The target is a transcriptional regulator from Pseudomonadota, possibly just one domain of the full protein, and the binder is a nanobody.

Target sequence: MHLRTIWFASMQSLAEMLSDENRALLRVIADTKPDSISALAKTTGQKSGELRRTLKKMSNCGVVELQRGRNHLRPVAKAVEFRIVILDSG

Starting nanobody: DVQLQESGGGLVQAGGSLRLSCAASGSTSSISWMGWWRQAPGKEREFVARIERSGRIYLADSVKGRFTISIDSAENTLALQMNRLKPEDTAVYYCFAVASGLYWGQGTQVTVSS

The predicted pose of the binder on its target:
């Protein structure tokens, strides 16, 4: 099992990426394993454009992988559970 | 874990109304989304509506203006009010919840006759 460390510049950026909505989306991806972003959009009722932007951000930090198919991208959840570590120099 | 039980399905003439209910039990405080999917014979499952913990509502274009989704937090009951029903709305309607996992009910049949 791969362990990933994701660094956020602030608690706000962390909370934005790992919001309740985004974690629910990751759970849906993991459990339904959609074949494309379009399929995920149909499952969640979100518009594909909005969903693509969200998934791209999640992919940039490594919580989602966007796998290229013939004419589409297949989203894969790389994590559904998270441990938050706050480093304290004191 | 979450357990979901649908009710309220049945036979109705076109133009009529039905109200579906979904009772949630178990770890209900962890639910982020609740909603409804439907599946007509020979078709893929189709998103109908969902409501988030925040109160945000998503509706499929095919049901906007006709269906209303709501939740009664006192009874942990999700409702789908379906008005001006069409034969095309005929399907098994499934309640779903997203929490620590994705949970589904057993489904309730809605049949709209012309």
């Amino acid at each position: 099992m791969h362990l990933r460390t994701i660094w956020f510049a602030s608690m706000q950026s962390l909370a934005e990426m790992l919001s309740d909505e985004n974690r629910a989306l990751l759970r849906v991806i993991a459990d339904t394993k959609p074949d494309s972003i379009s399929a995920l959009a149909k499952t969640t009722g979100q518009k594909s454009g909005e969903l693509r932007r969200t998934l791209k951000k999640m992919s940039n930090c490594g919580v989602v992988e966007l796998q290229r198919g013939r004419n589409h991208l297949r989203p894969v959840a790389k994590a559904v559970e998270f441990r938050i570590v706050i480093l304290d120099s004191g | 874990d979450v357990q979901l039980q649908e009710s309220g399905g049945g036979l109705v003439q076109a133009g009529g109304s039905l109200r579906l209910s979904c009772a949630a039990s178990g770890s209900t405080s962890s639910i982020s989304w609740m909603g409804w999917w439907r599946q007509a014979p020979g078709k893929e499952r189709e998103f109908v509506a969902r409501i988030e913990r925040s109160g945000r509502i998503y509706l499929a274009d095919s049901v906007k203006g006709r269906f209303t989704i709501s939740i009664d937090s006192a009874e942990n009951t999700l409702a789908l009010q379906m008005n001006r029903l069409k034969p095309e709305d005929t399907a098994v309607y499934y309640c779903f919840a997203v929490a620590s996992g994705l949970y589904w009910g057993q489904g309730t049949q809605v049949t709209v006759s012309s």

The site is mostly helical. One stretch of the target, from D20 to T32, sets the nonpolar A24, L25 and V28 among charged residues. Another takes in K42, T43 and T44, the loop residues G45 and Q46, and the helical E50. The nanobody meets this surface with its three CDR loops and with framework residues W37 and F47. Numbering runs sequentially along each chain and follows no antibody scheme.

Every structure and outcome here is computed, with nothing measured in a lab. Each mutant makes one change to the incumbent, the best design so far.

## V98I

Does V98I bind at least as well as the incumbent?

Result: Yes, it is predicted to match it. In CDR3, valine rests against the target's A24, R27 and V28. Isoleucine keeps the two nonpolar partners and loses R27, so its extra carbon seems to buy nothing. Valine stays.

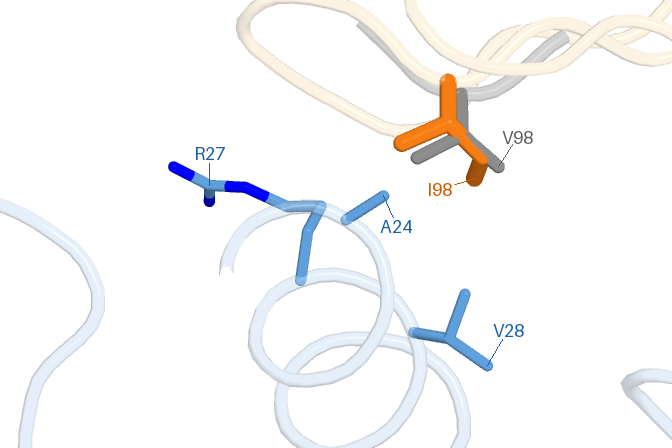
V98I beside the target's A24, R27 and V28, with the old side chain gray, the new one orange and target residues blue. Dashes in these pictures mark polar contacts in a single prediction; the text counts only contacts that most of the models share.

## R50Q

Is R50Q harmful to binding?

Result: Yes, the predicted loss is large. This CDR2 arginine hydrogen-bonds to the backbone of the target's T44, and with glutamine the nanobody finds no convincing placement. The shorter, neutral side chain may be unable to make that bond. Arginine stays.

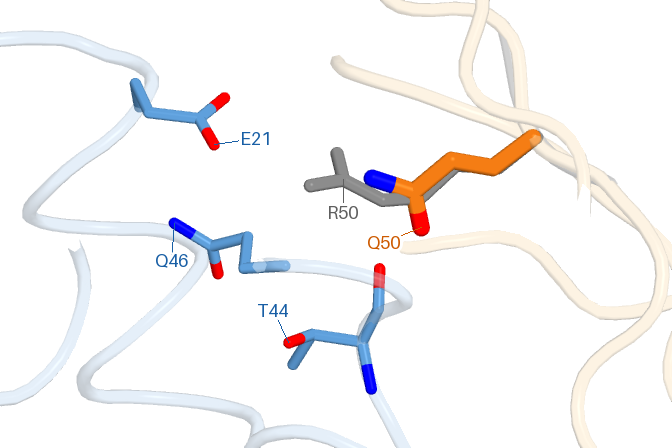
R50Q laid onto the earlier design's pose, with the target's E21, T44 and Q46.

## G101R

Should we worry that G101R might wreck binding?

Result: No, it is expected to enhance it. Both glycine and arginine only graze the target's R27 and D31 from CDR3, so the contacts don't explain the gain. G101R becomes the incumbent.

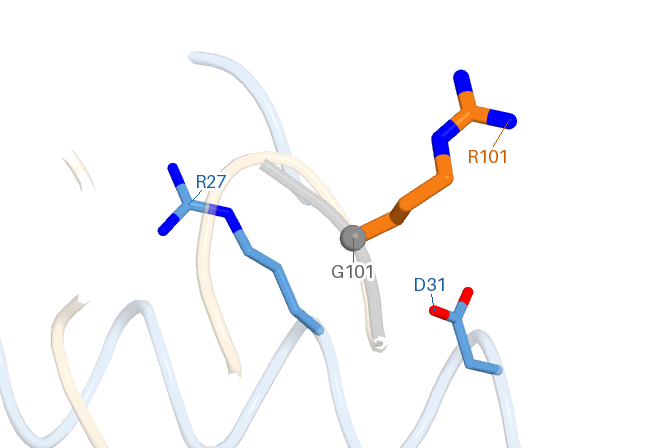
G101R with the target's R27 and D31.

## R101S

Does R101S improve binding?

Result: No, predicted binding is neither better nor worse. Serine turns a glancing contact into a hydrogen bond with the target's D31, and the nanobody's Y58 gains one to the target's E21. Since serine does as well as arginine, the earlier gain may have come from replacing a flexible glycine more than from adding charge. R101 stays.

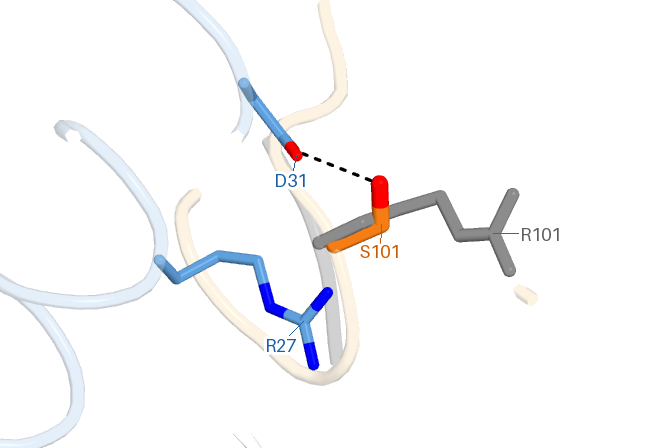
R101S with the target's R27 and D31.

## L102F

Does L102F at least equal the incumbent?

Result: No, it is predicted to fall short. This CDR3 leucine lies against the target's D31 and hydrogen-bonds to it through the backbone. Phenylalanine keeps both contacts and reaches the target's V28 and T32, but the nanobody's F47 loses the target's T43. The ring may be nudging the framework out of place. Leucine stays.

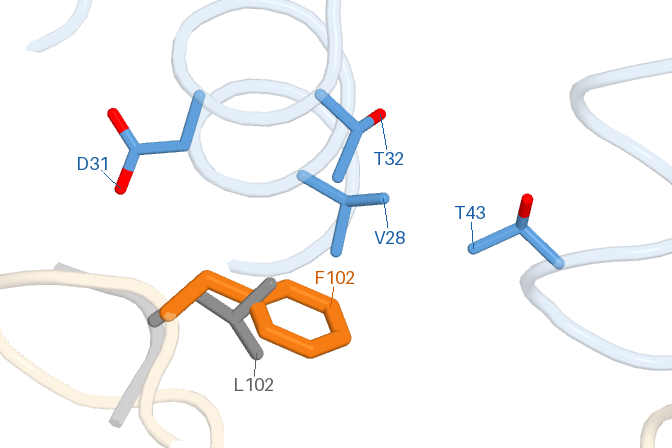
L102F with the target's V28, D31, T32 and T43.

## R50G

Is R50G detrimental to binding?

Result: Yes, severely so in the prediction. Glycine has no side chain to bond with the backbone of the target's T44, and no reliable complex emerges. That bond looks like an anchor, and R50 stays.

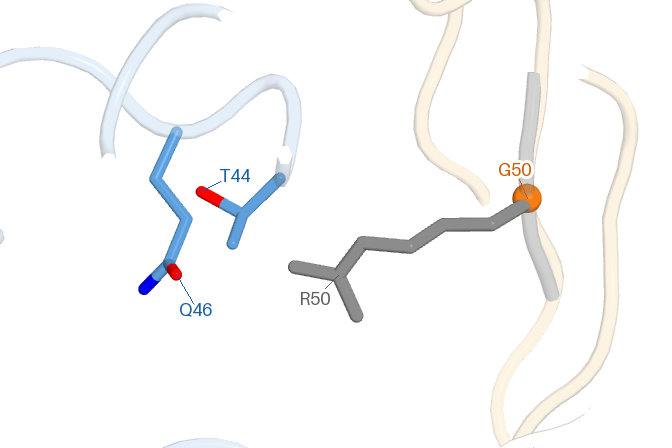
R50G laid onto the earlier design's pose, with the target's T44 and Q46.

## R56H

Is there reason to fear R56H?

Result: No, it seems to leave predicted binding alone. The CDR2 arginine forms a salt bridge with the target's E50, while histidine makes no lasting contact. The bridge apparently contributes little. The incumbent keeps R56.

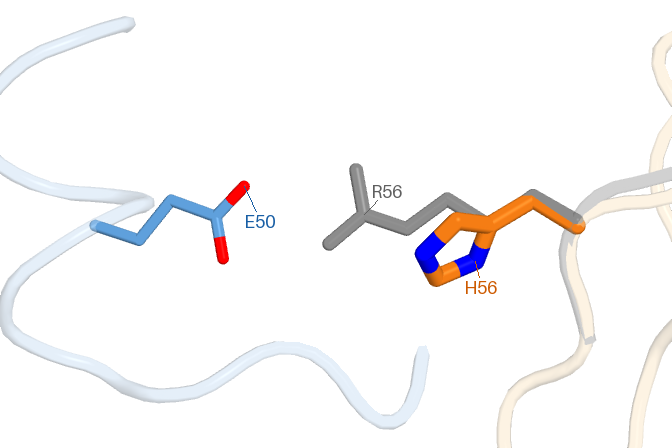
R56H with the target's E50.

## S54K

Is S54K an improvement?

Result: No, computed binding is about the same. Serine in CDR2 just brushes the target's E21, and lysine forms a salt bridge with it. Pairing charges costs both some contact with water, which may cancel the benefit. Serine stays.

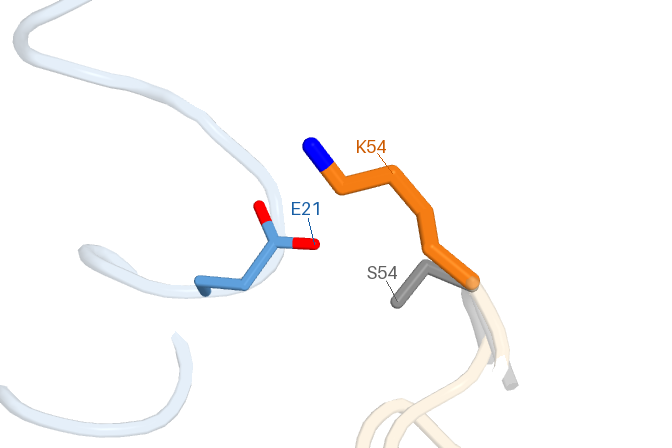
S54K with the target's E21.

## S32L

Does S32L clear the bar the incumbent sets?

Result: Yes, and it is predicted to surpass it. The CDR1 serine hardly reaches the target's D20 and A24, whereas leucine settles against D20, R23 and A24. It probably helps by covering the alanine and the carbon stems of the charged side chains. S32L joins G101R in the new incumbent.

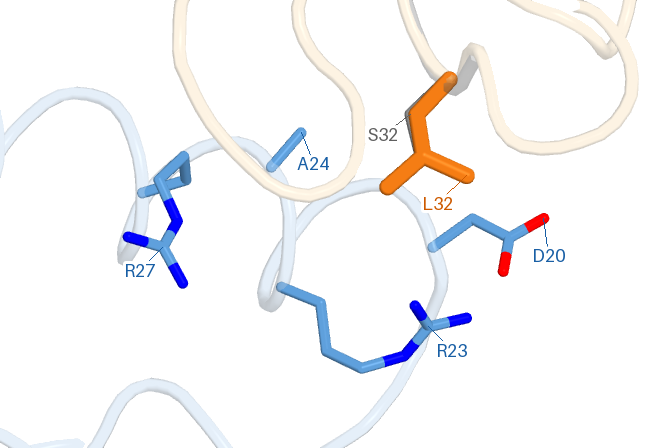
S32L with the target's D20, R23, A24 and R27.

## E52Y

Does E52Y damage binding?

Result: Yes, the prediction is far worse. The CDR2 glutamate presses against the target's E21, putting two negative charges together. Tyrosine removes that pairing and still touches E21, and the nanobody's R50 gains packing with the target's T44.

But the nanobody's W33 loses the target's T44, its V98 loses V28, and its W37 loses a hydrogen bond to the T43 backbone. Such scattered losses suggest that the bulky ring shifts the whole fit. The change is dropped.

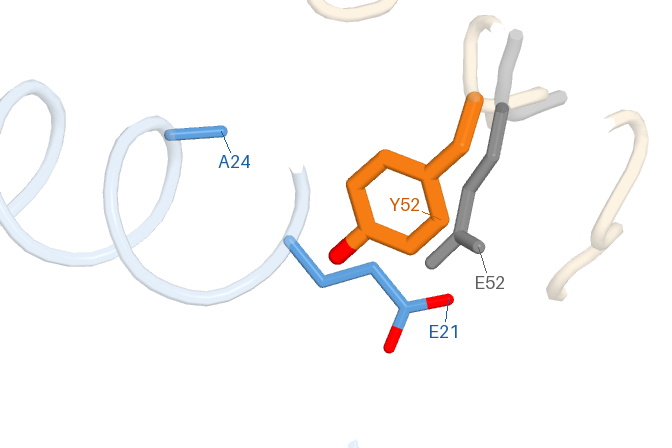
E52Y with the target's E21 and A24.

## L102Y

Should we be concerned about L102Y?

Result: Yes, binding is predicted to worsen sharply. Like phenylalanine, tyrosine keeps leucine's contacts with the target's D31 and adds V28 and T32. This time the nanobody's W37 loses its hydrogen bond to the target's T43 backbone. Both rings gain local contact while apparently loosening the framework's hold. Leucine stays.

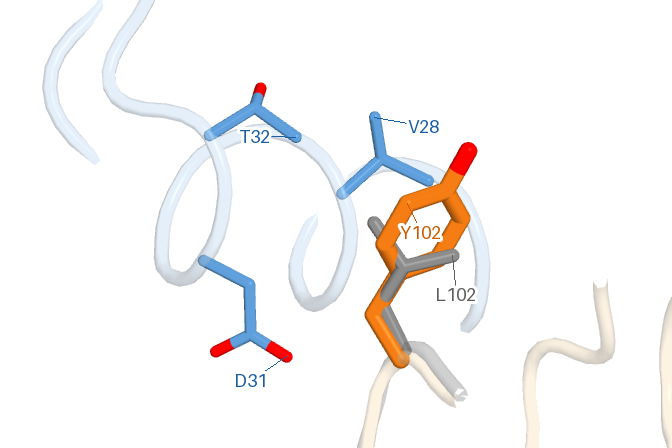
L102Y with the target's V28, D31 and T32.

## R56N

Does R56N make a better binder?

Result: No, the two are predicted to be about level. In this incumbent R56 has no persistent target contact, and asparagine only skims the target's E21. The position again looks tolerant, and arginine stays.

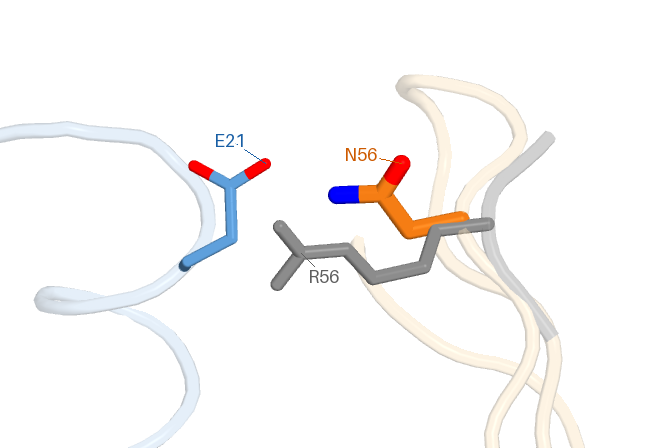
R56N with the target's E21.

## W33S

Does W33S keep up with the incumbent?

Result: Yes, it is predicted to match it. The CDR1 tryptophan lies across the target's E21, A24, V28 and T44, and serine holds on to none of them. Elsewhere, the nanobody's R50 gains packing with the target's T44 and a hydrogen bond to Q46, and its S54 bonds to the target's E21. These new contacts may make up for the lost ring. W33 stays.

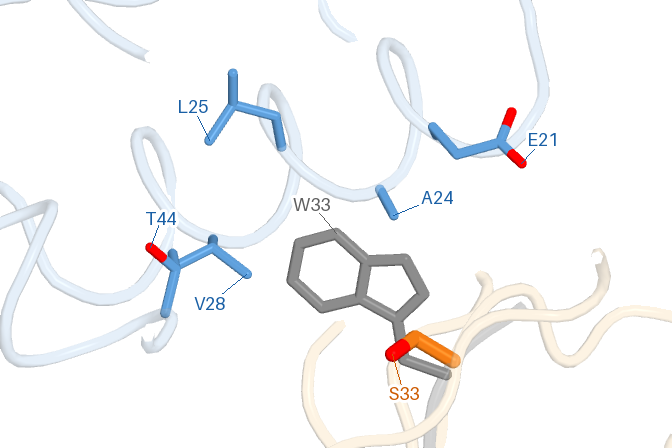
W33S with the target's E21, A24, L25, V28 and T44.

## R50V

Is R50V bad for binding?

Result: Yes, a large drop is predicted. Valine's short, nonpolar side chain cannot hydrogen-bond to the target's T44 backbone, and the nanobody again has no dependable position. With glutamine and glycine faring similarly, the position seems to need arginine's reach, its charge or both. R50 stays.

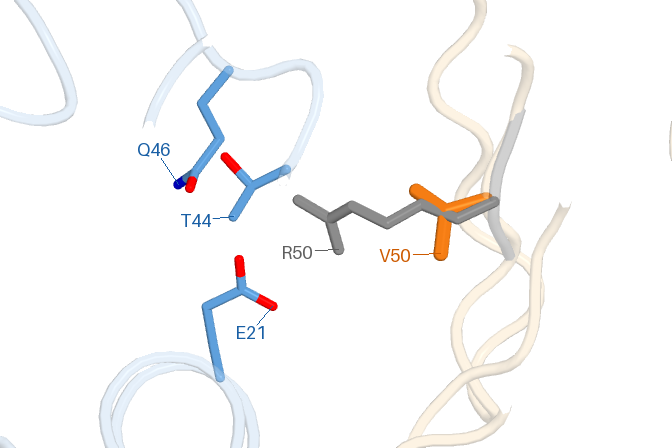
R50V laid onto the earlier design's pose, with the target's E21, T44 and Q46.

## S100D

Could S100D spoil binding?

Result: No, it is expected to make little difference. This CDR3 residue hydrogen-bonds to the target's R27 through its own backbone, which aspartate does just as serine did. The nanobody's R56 also regains its salt bridge with the target's E50, to no evident benefit. Serine stays.

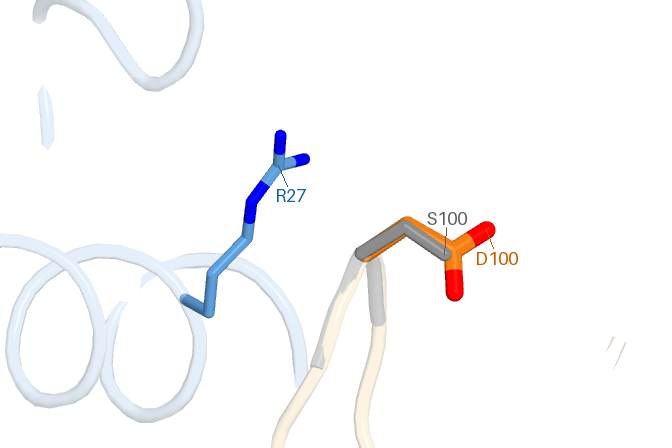
S100D with the target's R27.

## L102D

Is L102D a step forward?

Result: No, it is predicted to be a major regression. Leucine packs against the target's D31 and bonds to it through the backbone, while the aspartate mutant yields no trustworthy arrangement. Losing nonpolar bulk and placing a negative charge beside D31 are both plausible causes. Leucine stays.

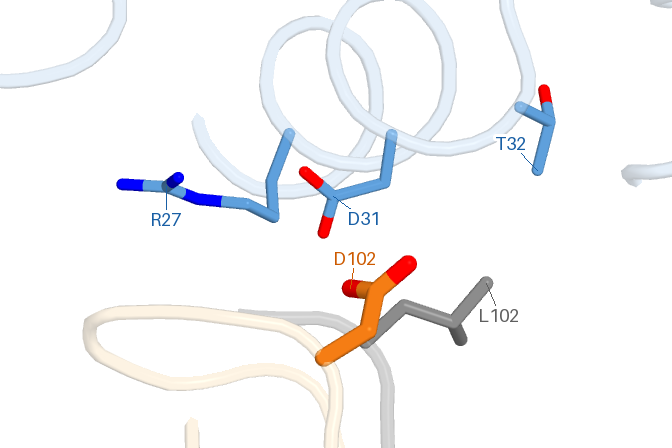
L102D with the target's R27, D31 and T32.

## Y58F

Does Y58F measure up to the incumbent?

Result: Yes, it is predicted to be on a par. The CDR2 tyrosine lightly touches the target's E21, G45 and Q46, and phenylalanine rests against Q46. The hydroxyl seems dispensable here, but removing it brings no gain, so tyrosine stays.

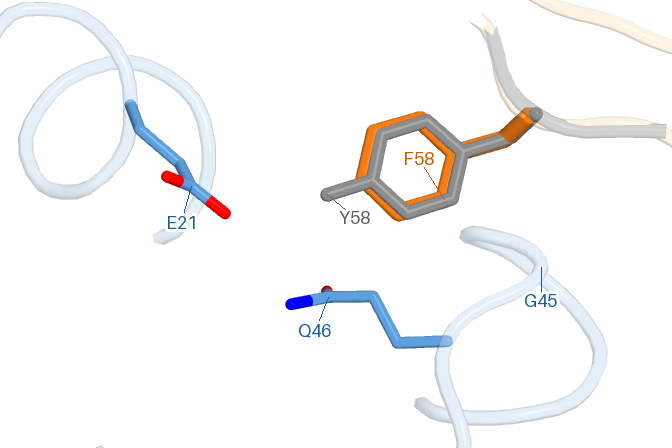
Y58F with the target's E21, G45 and Q46.

## E52G

Is E52G deleterious to binding?

Result: No, it is predicted to be advantageous. Glutamate crowds the target's E21 with a like charge, and glycine scarcely touches it. The nanobody's R53 now packs against the target's D20, though close to the positive R23, and its R56 bridges to the target's E50.

Tyrosine also removed the charge and did far worse, so the gain probably depends on relieving repulsion without adding bulk. Glycine may also let CDR2 settle differently. E52G is carried forward.

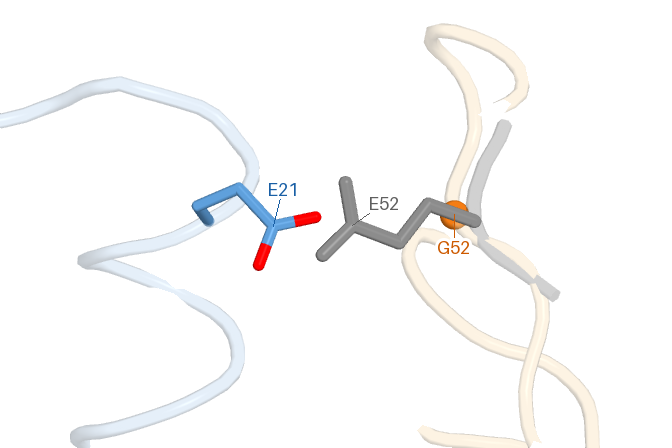
E52G with the target's E21.

## What this target wants

The best design combines S32L, E52G and G101R. It is predicted to bind far better than the starting nanobody, with moderate confidence in the modelled interface.

Final nanobody: DVQLQESGGGLVQAGGSLRLSCAASGSTSSILWMGWWRQAPGKEREFVARIGRSGRIYLADSVKGRFTISIDSAENTLALQMNRLKPEDTAVYYCFAVASRLYWGQGTQVTVSS

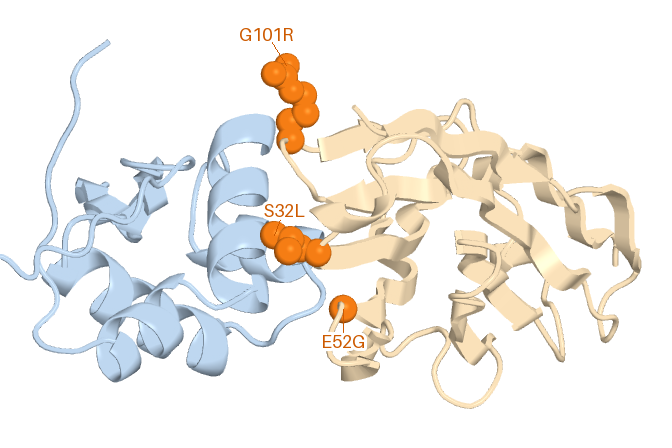
The whole final complex, with the target pale blue, the nanobody pale orange and the side chains that differ from the start as orange spheres.

The predictions favor keeping two nanobody residues above all. R50 bonds to the target's T44 backbone and, in the final design, forms a salt bridge with E21. L102 sits against the target's D31, where a medium-sized nonpolar side chain does best among those tried. The nanobody's W37 and F47 were never changed, but each loses a contact with the target's T43 in mutants that fare worse, so their hold looks worth protecting.

The predictions also favor leucine at nanobody position 32 to cover the target's helix around A24, glycine at 52 beside the target's E21, and arginine or serine over glycine at 101. Nanobody positions 33, 54, 56, 58, 98 and 100 tolerate the substitutions tried.

They argue against replacing the nanobody's R50, against aromatic rings at 52 or 102, and against acidic side chains at those two positions, which face the target's E21 and D31. An added salt bridge or wider packing does not by itself improve predicted binding, so judge each change by what happens across the whole interface.